Editing a nanobody against a BrnT family toxin

Target, the BrnT family toxin of Polynucleobacter tropicus: MDFEWDLAKSNACRNSRNFDFAYVIAIFVDPTLLVEHDQRWDYGEERFRALGIVEGKVYVVVFTRRDKAIRIISARRANGMEVKRYEKNSSSQR

Starting nanobody, numbered sequentially rather than by an antibody scheme: QVQLVESGGGLVQAGGSLRLSCAASGSFSSSDIMGWYRQAPGKQRELVAAILSKKLIKYADSVKGRFTLSRDNAKNTVYLQMNSLKPEDTAVYYCNVFWEGLYWGQGTQVTVSS

However plausible they seem, all structures and binding effects here are computed, not measured.

1. The binder's Ser31, in CDR1, grazes target Met1 and Arg65, while its CDR2 residues Ala50, Ser53 and Leu56 make similarly faint contacts. Does a variant with S31Y, A50S, S53F and L56I improve on the starting design, our first incumbent? Prediction: No, binding declines sharply. No reliable pose emerges, and no single edit can be blamed.

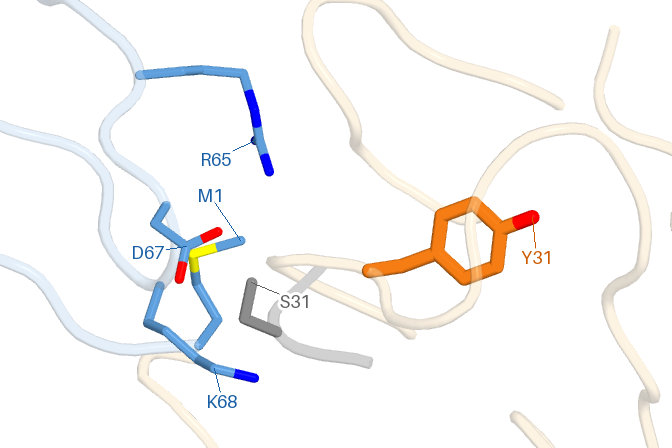
S31Y laid onto the earlier pose near target Met1 and Arg65, with the old side chain gray, the new orange and target residues blue. The close-ups each come from a single predicted structure, whose polar contacts are dashed; only those that persist from model to model count as bonds in the text.

2. Leu102, in the binder's CDR3, rests against target Pro31 and Leu33. Does L102I bind better or worse than the incumbent? Prediction: Neither, it is about the same, so the incumbent stays. Ile102 keeps only the Leu33 contact, suggesting that this position need not reach Pro31.

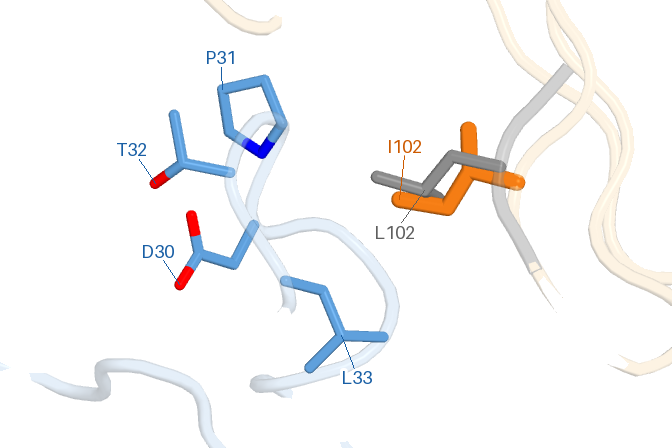
L102I beside target Pro31 and Leu33.

3. In the binder's CDR3, Phe98 nestles among target Phe28, Leu33, Val35, Phe63 and Ile70, and Glu100 meets target Phe48 and Arg65 near the like-charged Glu46. Binder Leu56 skims target Ile25. What happens with L56F, F98W and E100L? Prediction: Binding probably deteriorates greatly. The variant cannot be placed confidently. Tryptophan may fit that hydrophobic patch poorly, though it is not tested alone.

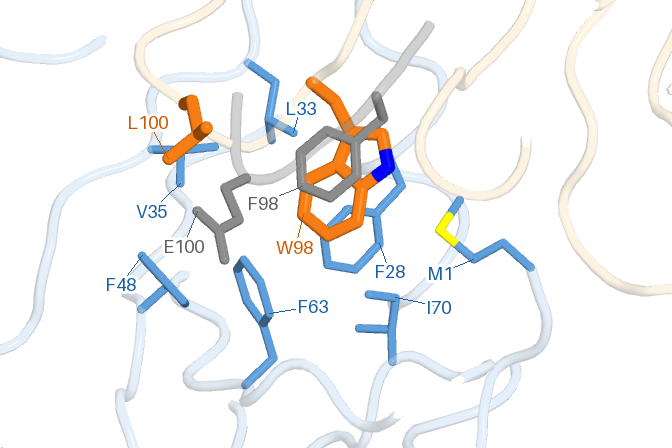
F98W and E100L with target Phe28, Leu33, Phe48 and Phe63.

4. In CDR1, binder Ser29 brushes target Arg65 and Asp67, and binder Ile33 lies against target Phe3 and Phe28. If S29A and I33A came with the CDR3 edits F98Y and E100R, would binding remain the same? Prediction: No, it would decrease steeply, leaving no dependable pose. Alanine offers less packing surface and tyrosine brings a hydroxyl to a nonpolar patch, so either could contribute.

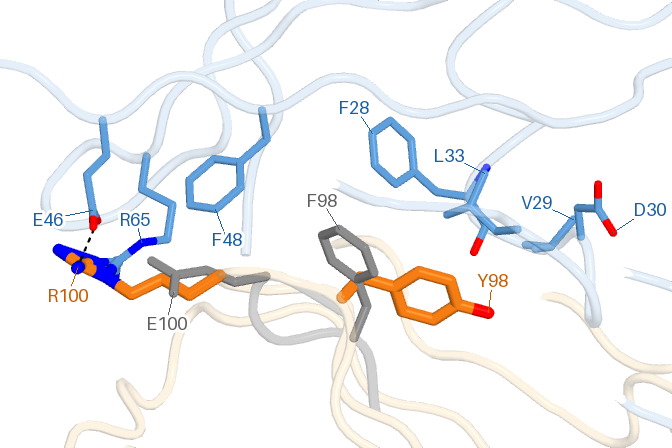
F98Y and E100R with target Phe28, Glu46, Phe48 and Arg65.

5. Leu52, in the binder's CDR2, presses against target Val29. Does L52S improve binding over the incumbent? Prediction: No, binding declines severely. This edit alone leaves the binding pose uncertain, probably because small, polar serine cannot replace leucine's hydrophobic contact.

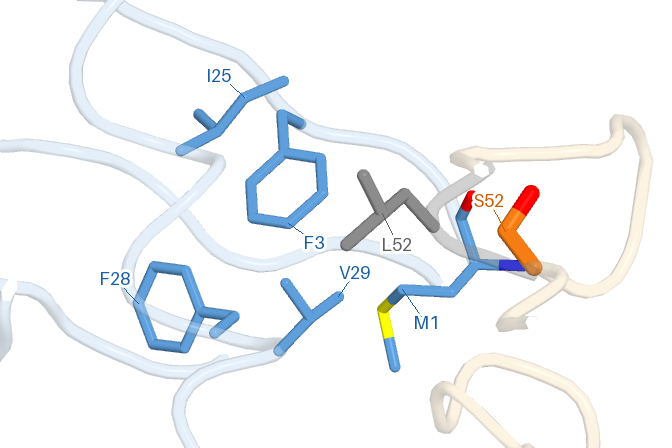
L52S laid onto the earlier pose near target Phe3, Phe28 and Val29.

6. Binder Asp32 touches target Met1, binder Phe98 occupies the hydrophobic patch, and binder Gly101 just reaches target Val35. Would you expect better or worse binding with D32Y, F98Y and G101T? Prediction: Worse; binding drops a long way. No trustworthy pose is available to explain it, although the tyrosine hydroxyl at 98 is again a suspect.

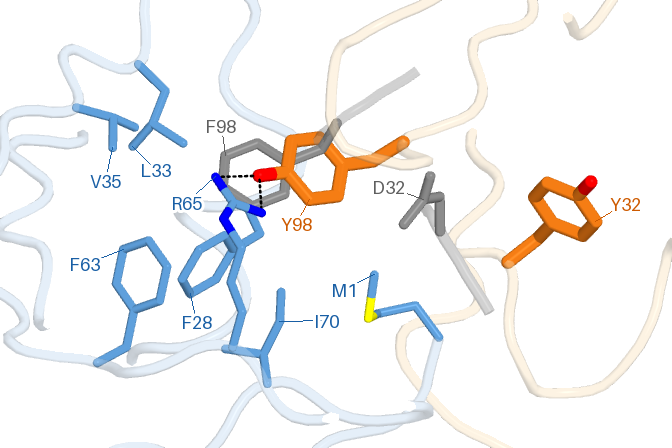
F98Y and D32Y with target Met1, Phe28, Leu33 and Phe63.

7. The binder's Leu52 and Lys58 both lean on target Val29, its Ser31 grazes target Met1, and its Phe98 fills the patch. What happens with S31K, L52V, K58L and F98W? Prediction: Binding probably deteriorates badly. No convincing complex forms in the model. Shorter reach at 52 or extra bulk at 98 could be responsible.

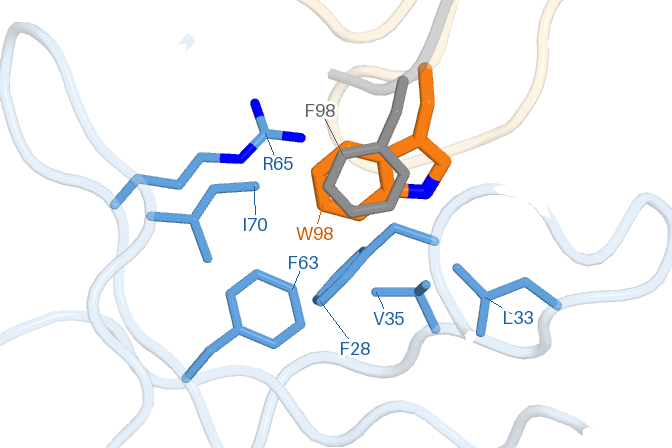
F98W among target Phe28, Leu33, Val35, Phe63 and Ile70.

8. Binder Met34, in CDR1, has no lasting contact, binder Lys54 meets target Asp2, and binder Trp99 lies along target Arg65. If M34R, K54E and W99Y were the only differences, would binding remain the same? Prediction: No, it would increase, and this variant becomes the incumbent. Arg34 reaches target Met1, Tyr99 keeps the Arg65 contact, and Glu54 sits by Asp2 despite their like charges. Binder Ile33 and Leu47 lose their packing, so the contacts do not readily explain the gain.

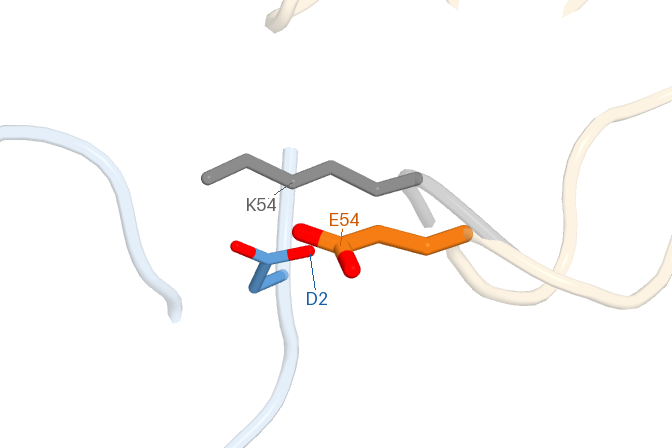
K54E beside target Asp2.

9. Binder Leu52 now touches target Ala26 and Val29, while the binder's Glu54, Phe98 and Tyr99 meet the target's Asp2, hydrophobic patch and Arg65, respectively. Do L52Y, E54P, F98L and Y99R improve binding? Prediction: No, binding declines greatly, with no credible pose. Removing two aromatic rings from CDR3 may cost packing, and proline could distort CDR2.

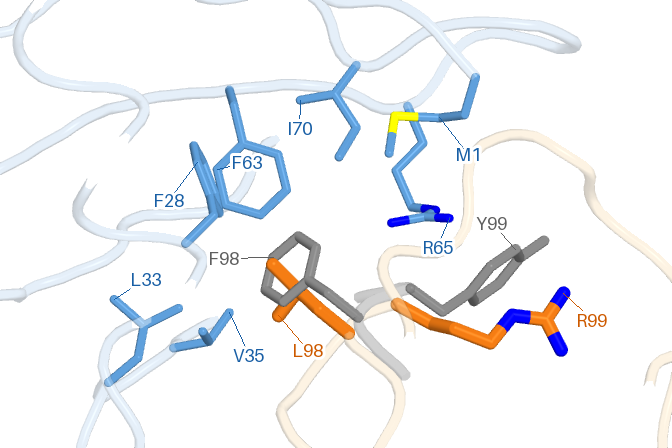
F98L and Y99R with target Phe28, Phe63 and Arg65.

10. Binder Glu100 rests on target Phe48, close to the target's negative Glu46. Does E100L bind better or worse than the incumbent? Prediction: Neither, it is about the same, and the edit is not kept. Leu100 contacts target Phe48 and Arg65 and removes the like-charge pairing, which suggests that the repulsion costs little.

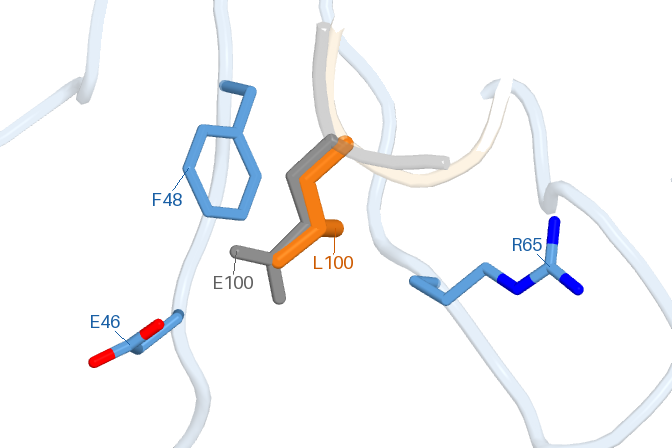
E100L near target Glu46, Phe48 and Arg65.

11. Binder Ser31 shares a backbone hydrogen bond with target Met1, binder Gly101 skims target Val35, and binder Leu102 covers target Pro31 and Leu33. What happens with S31H, G101S and L102A? Prediction: Binding probably stays level, so the incumbent remains. His31 only brushes target Met1 and Asp2, Ser101 and Ala102 hold no contact, and binder Leu47 regains target Val29. Leucine at 102 appears dispensable.

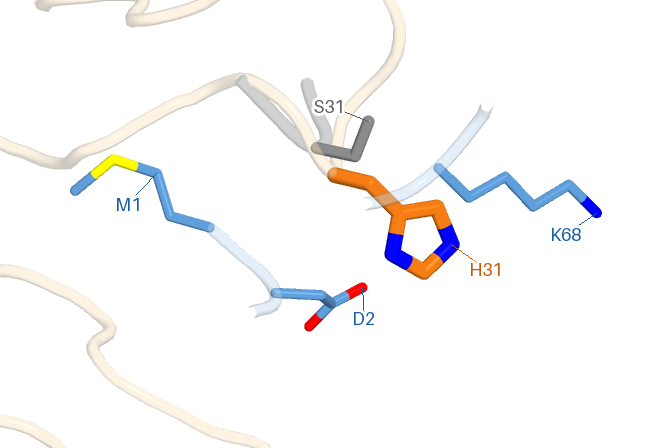
S31H near target Met1, Asp2 and Lys68.

12. The binder's own Phe28 (CDR1) and Lys58 have no stable contacts in the incumbent, while its Gly101 and Leu102 lie by target Val35, Pro31 and Leu33. With F28R, K58L, G101R and L102N, would binding remain the same? Prediction: No, it would increase, and all four edits carry forward. Leu58 meets target Val29, Asn102 grazes target Asp30 and Leu33, and neither arginine engages steadily. Binder Ser31 now hydrogen-bonds to target Arg65 and Asp67 instead of Met1, and binder Ile33 regains target Phe28. The binder's Asp32 loses a salt bridge to target Arg65, and its Arg34 leaves Met1. Added hydrophobic packing may explain the gain, but no edit is isolated.

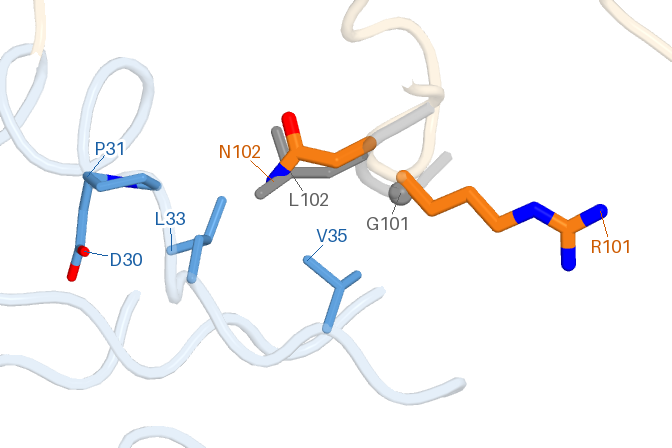
L102N and G101R near target Asp30, Pro31, Leu33 and Val35.

13. Binder Ser31 touches target Met1 and hydrogen-bonds to target Arg65 and the Asp67 backbone. Does S31Y improve on the incumbent? Prediction: Yes, binding improves, making this the new incumbent. Tyr31 gives up the Asp67 bond but keeps its backbone bond to Arg65 and lies against target Met1 and Lys68. Its ring probably offers those long side chains a broader surface. The same edit appears in variant 1, so its companions or the earlier background likely account for that loss.

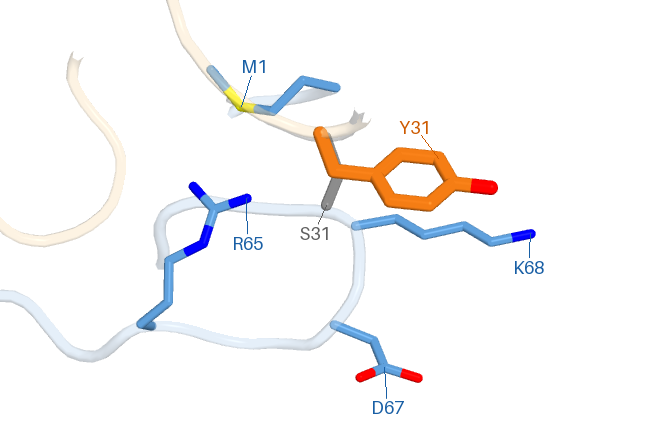
S31Y with target Met1, Arg65, Asp67 and Lys68.

14. Binder Asp32 lightly touches target Met1 and Arg65, binder Ile33 sits against target Met1 and Phe28, and binder Leu58 meets target Val29. Is binding better or worse with D32S, I33W and L58I? Prediction: Worse; binding drops sharply. All three new residues make only glancing contact, and binder Tyr31 loses target Met1, although binder Arg34 gains target Met1 and Phe28. Bulky tryptophan may displace CDR1.

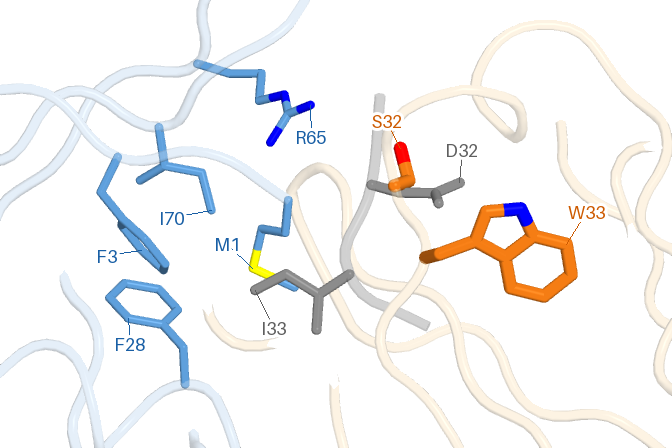
I33W and D32S near target Met1, Phe3, Phe28 and Arg65.

15. Binder Tyr99 lies along target Arg65. What happens when the binder carries Y99M? Prediction: Binding probably deteriorates greatly. Met99 makes a backbone hydrogen bond to Arg65 in place of the packing. The binder's Tyr31 and Ile33 lose target Met1, and its framework Arg45 loses target Pro31. Tryptophan and tyrosine both serve at 99, so an aromatic face against arginine's flat, charged group probably matters.

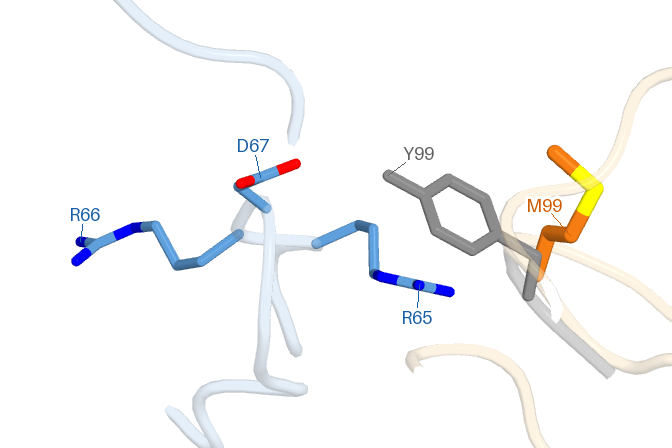
Y99M near target Arg65, Arg66 and Asp67.

16. Binder Tyr31 spans target Met1 and Lys68, binder Ile33 meets target Met1 and Phe28, and binder Phe98 holds the hydrophobic patch. With Y31D, D32S, I33V and F98W, would binding remain the same? Prediction: No, it would decrease greatly. Asp31 forms a salt bridge with Lys68 but loses the ring's packing, Ser32 only skims Met1, and Val33 no longer reaches Phe28. Trp98 keeps the same neighbors, though perhaps not the same fit. Thinner CDR1 packing may outweigh the new charge pair.

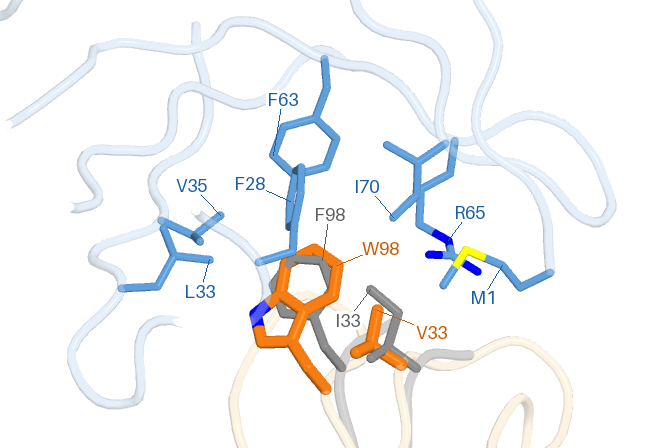
F98W and I33V with target Met1, Phe28, Leu33 and Phe63.

17. The binder's Tyr31 and Ile33 share target Met1, while its Asn102 brushes target Asp30, Pro31 and Leu33. Do Y31W, I33V and N102T improve binding? Prediction: No, binding declines. None of the new residues holds a contact, although binder Asp32 picks up target Met1 and binder Ala50 target Val29. Lost packing at 31 and 33 is a plausible cause.

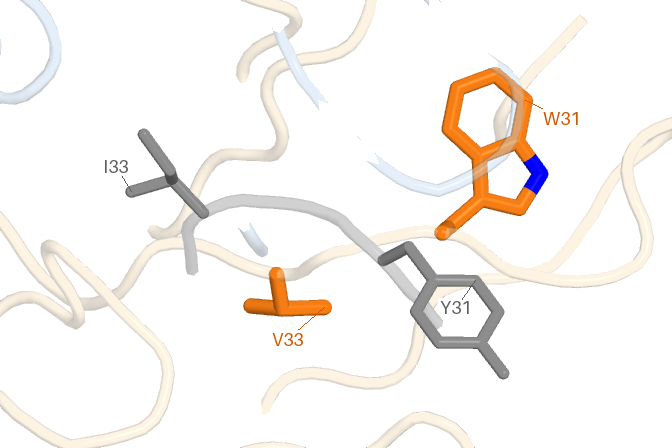
Y31W and I33V, with the old binder laid onto the new pose and no target residue close enough to draw.

The best design overall is variant 13, which carries F28R, S31Y, M34R, K54E, K58L, W99Y, G101R and L102N. It is predicted to bind far better than the start, with moderate confidence in the modelled interface.

Final sequence: QVQLVESGGGLVQAGGSLRLSCAASGSRSSYDIRGWYRQAPGKQRELVAAILSEKLILYADSVKGRFTLSRDNAKNTVYLQMNSLKPEDTAVYYCNVFYERNYWGQGTQVTVSS

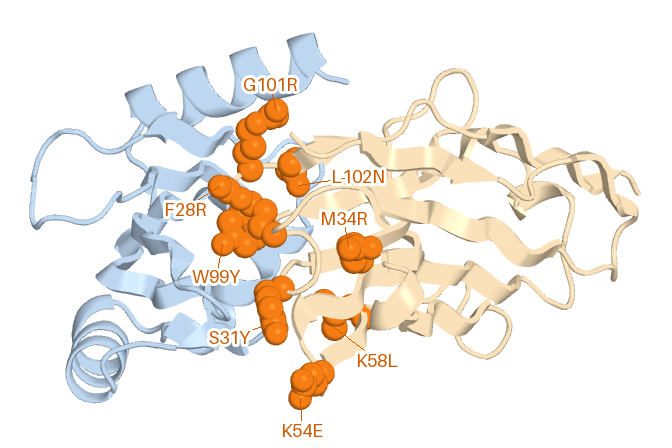
The final complex, with the target pale blue, the binder pale orange and side chains that differ from the start as orange spheres.

Against this target, the predictions favor well-sized hydrophobic and aromatic side chains. Binder Phe98 covers the patch formed by target Phe28, Leu33, Val35, Phe63 and Ile70. The binder's Leu47, Leu52 and Leu58 gather around Val29 on the target's helix, and its Tyr37 hydrogen-bonds to that valine's backbone. The binder's framework Tyr37, Arg45 and Trp104 cover target Pro31, though none is tested by an edit. Single edits give the firmest guidance, favoring leucine over serine at binder position 52, an aromatic ring at 99 against target Arg65, and tyrosine at 31 against target Met1 and Lys68.

The predictions also favor keeping binder Phe98 and Ile33, since every variant replacing either fares worse, albeit always alongside other edits. Binder positions 100 to 102 appear more forgiving. What seems best avoided is shrinking, enlarging or adding polarity to the central hydrophobic contacts, or counting on a new salt bridge to repay lost packing.